The binder covers a mostly helical surface, with neighbouring loops, on a carrier domain-containing protein from Rhodoplanes elegans. The surface is largely acidic, with some hydrophobic and basic side chains mixed in.

Target sequence: MDGTVMSHLTTPMRILDQAQPATRQEQVMVHPKQTAADQVRAVLCSVVSYEPDEITDDRTLYSLHADELEVDEIAVRLEIEFGVRIGADAVSGDTTVAELIATVVGRLEAA

The starting minibinder has 69 residues, forming an arginine-rich N-terminal loop and two helices: RRRRRRRTFEQRYRDLLELYERYLRYYERRNGGGSADADSSRELSENMRRLEDMIERLARRLARRRRAA

Modelled complex:
Amino acid sequence: MDGTVMSHLTTPMRILDQAQPATRQEQVMVHPKQTAADQVRAVLCSVVSYEPDEITDDRTLYSLHADELEVDEIAVRLEIEFGVRIGADAVSGDTTVAELIATVVGRLEAA
Amino acid sequence: RRRRRRRTFEQRYRDLLELYERYLRYYERRNGGGSADADSSRELSENMRRLEDMIERLARRLARRRRAA
């Protein structure tokens, strides 16, 4: 099969979800929390200069050295990636990775 | 230490421009579905405004750095 999804966390949907115009969800739109966590972590990795194994659930965005503009960038990237609304007030430097994941998952389930 | 240094302001600016381009393509696909109601338009407009603001703020920082030199 095509395992390239693992090698490019920033673009796995492009390769596997070639049908971006109509992302029919491969099986279930909302995957288990662990799958959403991987995607959130990939977004974080694209903004902050830490390795994925350093972006643990308990870390805040401030501890990852994201400044205020980078916090906003993270929120926008997550909104676009998941197709959900994550207002700027829902994400701050004190927000942890775990809280980001919970927010994304909660918004996906409400949609 | 970490695997690499923080992005420079120039790199961050380019990353936001690329994100804005992806956002526009996403927006065009949703409009191509004929769903241009107020909710969809507001959501996309909010993301577009936020990206534009971030891009402008970085552009001003870059211009300020060059003038301060």
């Amino acid at each position: 099969m095509d395992g390239t999804v693992m090698s490019h966390l920033t673009t796995p949907m492009r390769i596997l979800d070639q049908a971006q115009p109509a992302t029919r969800q491969e099986q279930v739109m909302v995957h288990p929390k662990q799958t959403a966590a991987d995607q959130v972590r990939a977004v974080l990795c694209s903004v902050v200069s830490y390795e994925p194994d350093e972006i643990t659930d308990d870390r805040t965005l401030y501890s990852l050295h994201a400044d205020e503009l980078e916090v906003d960038e993270i929120a926008v990237r997550l909104e676009i990636e998941f197709g959900v609304r994550i207002g700027a007030d829902a994400v701050s430097g004190d927000t942890t990775v775990a809280e980001l994941i919970a927010t994304v998952v909660g918004r996906l389930e409400a949609a | 230490r970490r695997r690499r240094r923080r992005r420079t302001f120039e790199q961050r600016y380019r990353d936001l421009l690329e994100l804005y381009e992806r956002y526009l393509r996403y927006y065009e696909r949703r409009n191509g579905g004929g769903s241009a109601d107020a909710d969809s338009s507001r959501e996309l407009s909010e993301n577009m405004r936020r990206l534009e603001d971030m891009i402008e703020r970085l552009a001003r920082r870059l211009a300020r750095r060059r003038r301060a030199a």

Every structure and every verdict on binding here comes from computation, not experiment. Each mutant is compared with the parent, the best design so far. Residues belong to the binder unless marked as the target's.

Q: In the loop, R2 grazes target S49. On helix 2, L51 rests on target V76, and M54 on target L69, D72 and E73. Could you tell me whether R2F, L51V and M54Y are likely to hurt the interaction?

A: Yes, they likely hurt it badly, and the parent stays. The mutant finds no reliable pose. The shorter valine may fall short of target V76, though the mutations cannot be judged separately.

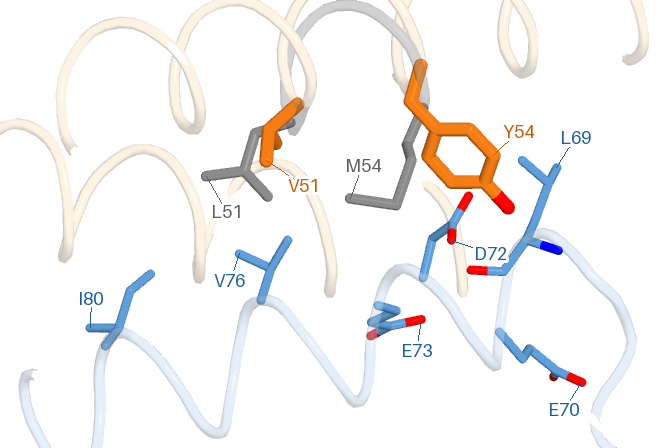
M54Y and L51V, laid onto the parent's pose near target L69, D72, E73 and V76, with old side chains gray, new ones orange and target residues blue. Each close-up shows one of several predicted models, with close polar atoms joined by dashes; the discussion ignores those that don't recur across predictions.

Q: Loop residue R6 brushes target S49 and H65, L16 on helix 1 lies against target E73, and N47 on helix 2 just reaches target E79. What happens to predicted binding with R6Q, L16R and N47H?

A: It deteriorates sharply, with no dependable placement. Arginine might seem a good partner for target E73, but leucine may be needed to seat helix 1.

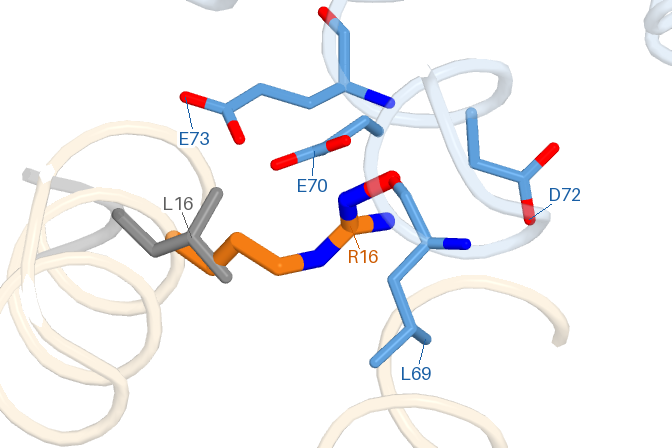
L16R beside target L69, E70, D72 and E73.

Q: R7 in the loop touches target V47 and forms salt bridges with target E70 and E73. R50 on helix 2 pairs with target E79 and touches target A88, while L51 meets target V76. Is the R7Q, R50E, L51E mutant a stronger or weaker predicted binder?

A: Much weaker, and its position is uncertain. Removing positive charges and adding negative ones probably sets up repulsion from this acidic surface.

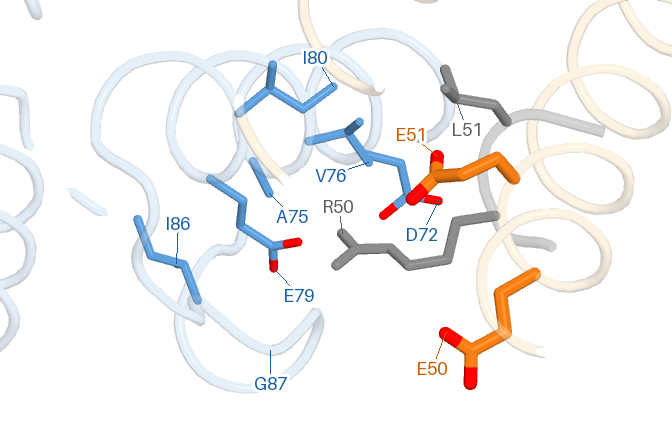
R50E and L51E, laid onto the parent's pose near target D72, V76 and E79.

Q: R12 on helix 1 forms salt bridges with target D67 and E70. R2 skims target S49, and R61 on helix 2 skims target D67 and L69. After R2Q, R12Y and R61Y, does predicted binding go down?

A: Yes, it goes down, and the pose shifts. Y12 lies against target E70 and E73 and hydrogen-bonds to target E73 and the target's L69 backbone. Q2 and Y61 make no lasting contact, and R57 leaves target L69. Neutral hydrogen bonds may be poor substitutes for charge pairing here.

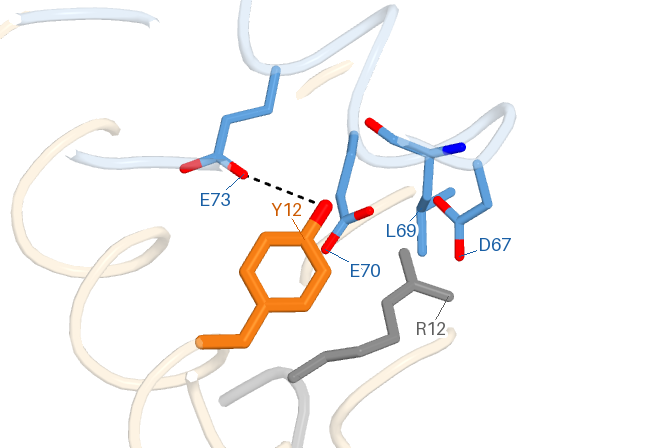
R12Y among target D67, L69, E70 and E73.

Q: Loop residue R3 leans on target E51, R7 pairs with target E70 and E73, and R50 with target E79. Rate the predicted effect of R3E, R7L and R50P: helps, hurts, or neutral?

A: Hurts, heavily. No convincing complex forms. Each mutation removes a positive charge, and proline probably also disrupts helix 2.

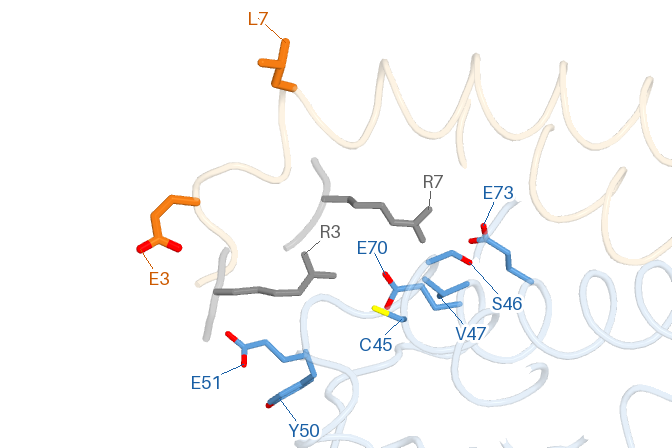
R7L and R3E, laid onto the parent's pose near target V47, E51, E70 and E73.

Q: Both R7 and, on helix 1, R22 sit near the like-charged target R77. R29, further along that helix, has no regular partner. Would you expect R7P, R22K and R29Q to hurt the interaction?

A: Yes, they likely hurt it severely, leaving the pose unresolved. R22K keeps its charge and position 29 is off the interface, so losing R7's salt bridges is the likeliest cause.

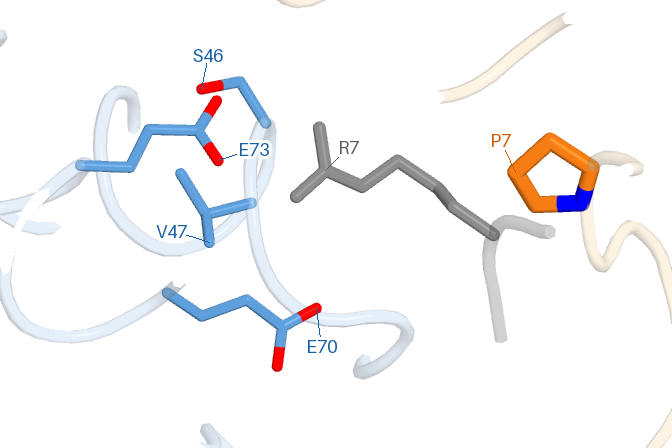
R7P, laid onto the parent's pose near target V47, E70 and E73.

Q: R4 in the loop contacts target S49, R7 contacts target V47, E70 and E73, and L19 on helix 1 nestles against target V76, R77 and I80. What happens to binding with R4I, R7L and L19Q?

A: It probably deteriorates greatly, and no clear pose emerges. The loop loses charge while a polar glutamine faces a hydrophobic patch, and either could be costly.

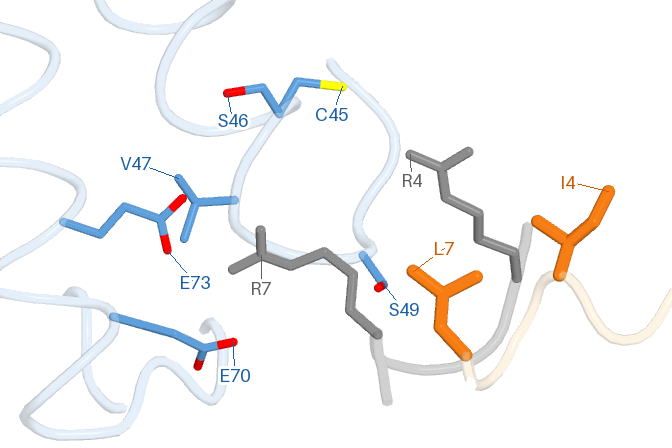
R4I and R7L, laid onto the parent's pose near target V47, S49, E70 and E73.

Q: R7 and R12 share target E70 as a partner, and E43 on helix 2 lightly touches target R85. Is the R7S, R12M, E43L mutant predicted to be stronger or weaker?

A: Far weaker, without a trustworthy placement. Neither serine nor methionine can balance the charge of target D67, E70 and E73, which plausibly explains the loss.

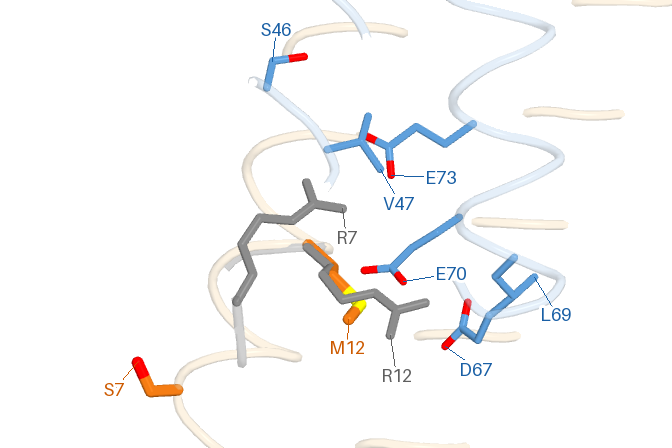
R12M and R7S, laid onto the parent's pose near target D67, E70 and E73.

Q: Loop residue R5 grazes target S49, E52 on helix 2 has no partner, and M54 covers target L69, D72 and E73. Does predicted binding drop after R5Q, E52R and M54Y?

A: No, it stays about level, and the parent is kept. Q5 still grazes target S49, R52 stays free, and Y54 retains only target L69. In a shifted pose, N47 gains target D72 and A88, while L19 loses target I80, and R57 and L58 leave target L69. Gains and losses may cancel. M54Y alone therefore seems unlikely to explain the first mutant's collapse.

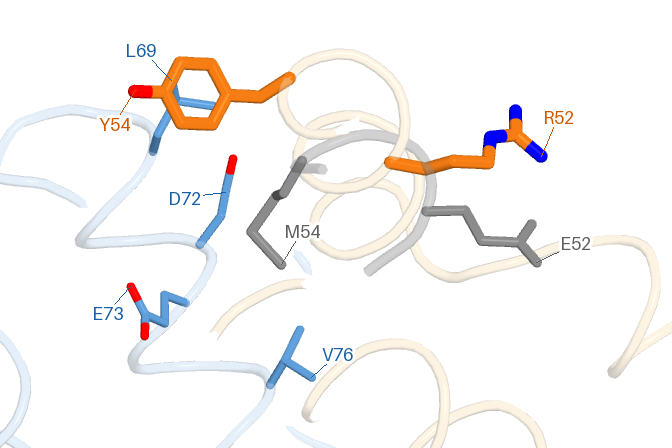
M54Y and E52R, with target L69, D72, E73 and V76.

Q: On helix 2, D39 and S40 make no lasting contact, and E43 only brushes target R85. Rate the predicted effect of D39E, S40D and E43N: helps, hurts, or neutral?

A: Helps, and this mutant becomes the parent. E39 forms a salt bridge with target R85, N43 lies against that arginine and hydrogen-bonds to target E79, and D40 stays free. Glutamate's extra reach at 39 and a neutral amide beside the acidic target E79 may both contribute.

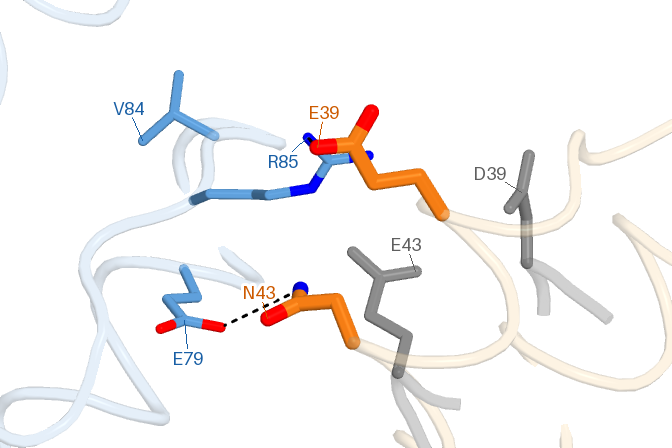
E43N and D39E beside target E79, V84 and R85.

Q: Y20 on helix 1 has no target partner, N43 meets target E79 and R85, and R61 skims target D67 and L69. Might Y20F, N43E and R61E hurt the interaction?

A: Yes, they likely do. None of the new side chains holds a contact, E39 loses its salt bridge to target R85, and R4 its hydrogen bond to the target's Y50 backbone. The added glutamates may be repelled by nearby target acids.

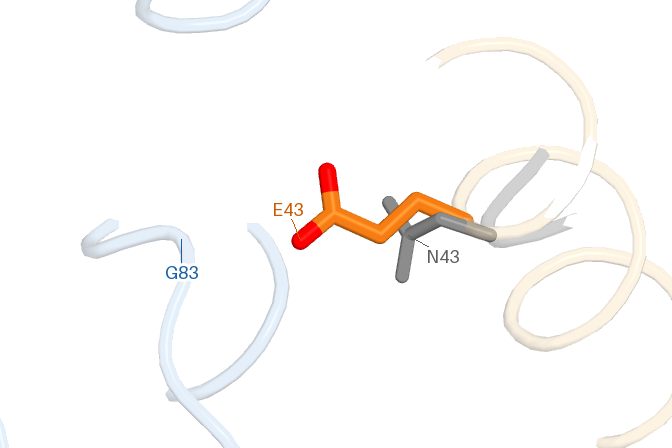
N43E near target G83, with the parent laid onto the new pose.

Q: R7 hydrogen-bonds to the target's V47 backbone and pairs with target E70 and E73. Y20 is off the interface, and E39 pairs with target R85. What happens to binding with R7K, Y20E and E39M?

A: It probably deteriorates steeply. K7 makes only a hydrogen bond to the target's S46 backbone, E20 and M39 hold no contact, and N43 loses target E79. Charge alone may not suffice at 7, since arginine's broad tip can bridge partners more readily, but the lost pairing with target R85 could matter too.

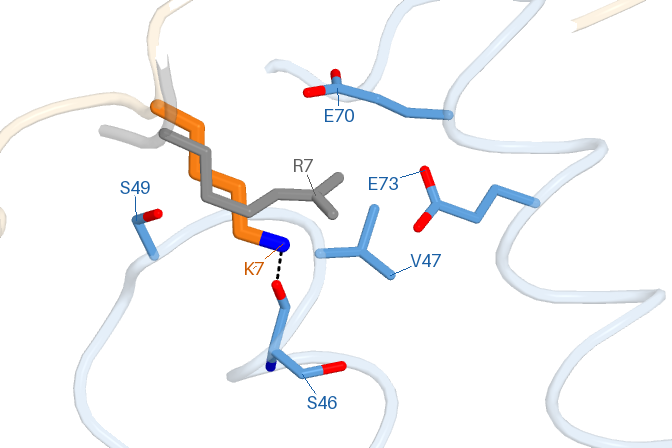
R7K near target S46, V47, E70 and E73.

Q: Y23 on helix 1 rests on target I80, while E56 and L62 on helix 2 have no target partners. Is the Y23E, E56D, L62I mutant a stronger or weaker predicted binder?

A: Stronger, so all three mutations carry forward. E23 still rests on target I80, and D56 and I62 stay free. R50 switches from target D72 to E79, R57 pairs with target D72, and M54 reaches target V76, while N43 and N47 release target E79. The mutated residues' own contacts do not explain the gain.

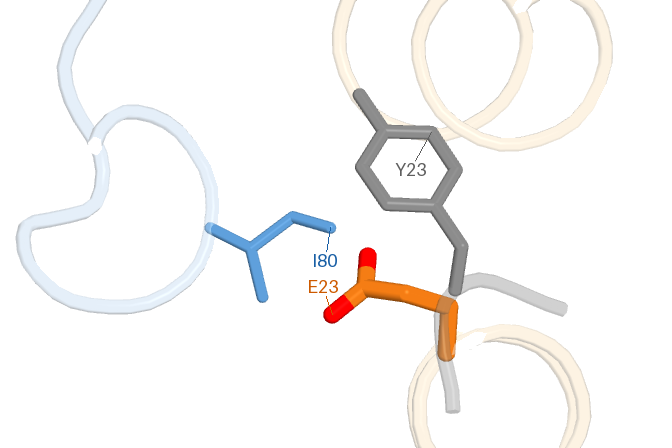
Y23E beside target I80.

Q: In the loop, R1 is free and R5 just touches target S49. N47 now sits against target I80. After R1S, R5G and N47Q, does predicted binding fall?

A: Yes, it falls a long way, and no credible pose remains. As with histidine earlier, a larger residue at 47 may fit poorly, though the loop also loses charge and gains flexibility.

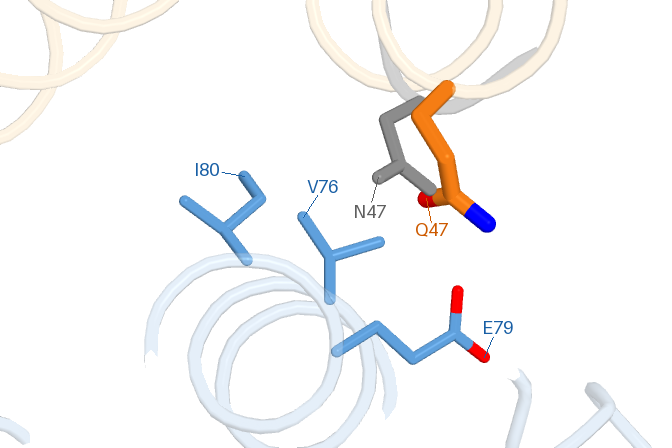
N47Q, laid onto the parent's pose near target V76, E79 and I80.

Q: On helix 2, E46 pairs with target R85, R57 pairs with target D72, and both R57 and L58 lean on target L69. Rate the predicted effect of E46D, R57K and L58P: helps, hurts, or neutral?

A: Hurts, substantially. D46 keeps the salt bridge, but K57 and P58 lose hold of the target. Proline probably distorts the helix where it covers target L69.

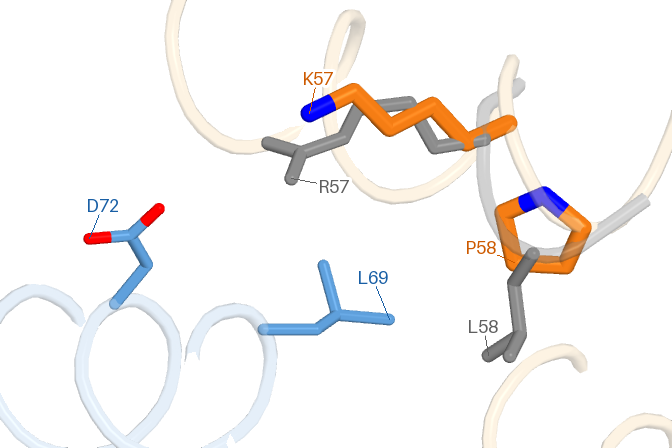
R57K and L58P near target L69 and D72.

Q: M54 spans target L69, D72, E73 and V76, while R29 on helix 1 and R67 on helix 2 make no lasting contact. Could you say whether R29L, M54A and R67A are likely to hurt the interaction?

A: No, they should actually help, and this mutant becomes the parent. A54 only grazes target D72, and L29 and A67 stay free. The pose shifts: R50 regains target D72, N47 hydrogen-bonds to target R85, and E46 settles against that arginine, while R7 gives up target V47 and E70. A small side chain may let helix 2 reseat, although M54A is not tested alone.

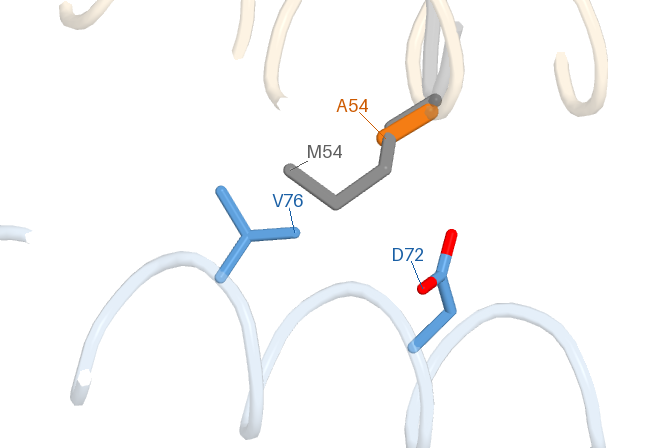
M54A near target D72 and V76, with the parent laid onto the new pose.

Q: R4 now hydrogen-bonds to the target's V48 and Y50 backbone, touches target S49 and pairs with target E51. R12 pairs with target D67 and E70, and A54 skims target D72. What happens to binding with R4Q, R12H and A54Y?

A: It probably deteriorates drastically, with no settled pose, so the parent stays. Glutamine and a mostly neutral histidine are unlikely to sustain the salt bridges, and tyrosine may crowd the reseated helix.

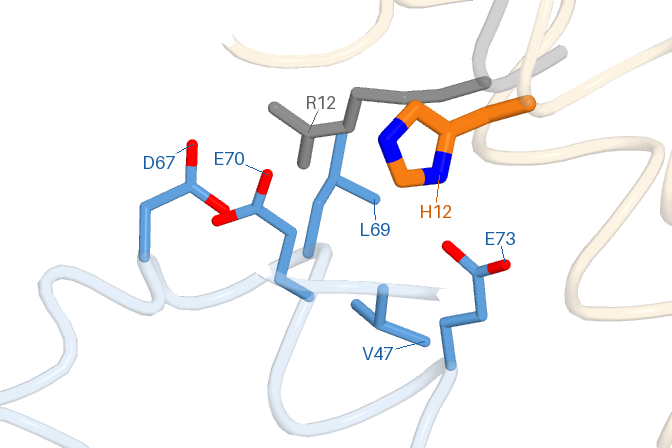
R12H near target D67, L69, E70 and E73.

The best design overall carries Y23E, R29L, D39E, S40D, E43N, M54A, E56D, L62I and R67A. It is predicted to bind far better than the start, with a confidently modelled interface.

Final sequence: RRRRRRRTFEQRYRDLLELYERELRYYELRNGGGSADAEDSRNLSENMRRLEDAIDRLARRIARRRAAA

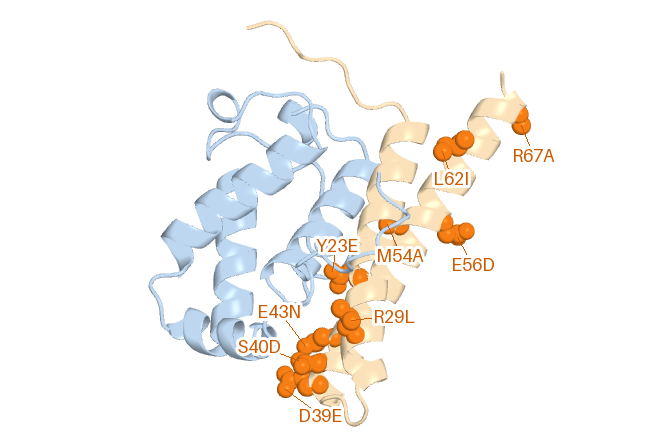
The final complex, with the target pale blue, the binder pale orange and side chains that differ from the start as orange spheres.

The predictions favor arginines facing this target's acids: R4 at target E51, R6 and R12 at target D67 and E70, R7 at target E73, R50 at target D72 and E79, R57 at target D72, and R61 at target E68. The loop also hydrogen-bonds along the target's V48 to Y50 stretch.

They favor leucines for packing: L19 and L51 on the target's V76 and I80 patch, L16 on target E73, and L58 on target L69. Target R85 suits an acid at 46 and a compact amide at 47. Alanine is enough at 54. E39 and N43 arrive with a predicted gain, though their contacts do not persist in the final model.

The predictions argue against replacing R7, even with lysine, or R12, against acids at 50, 51 or 61, and against proline in helix 2. Because the mutations always come in groups, each of these preferences is an inference.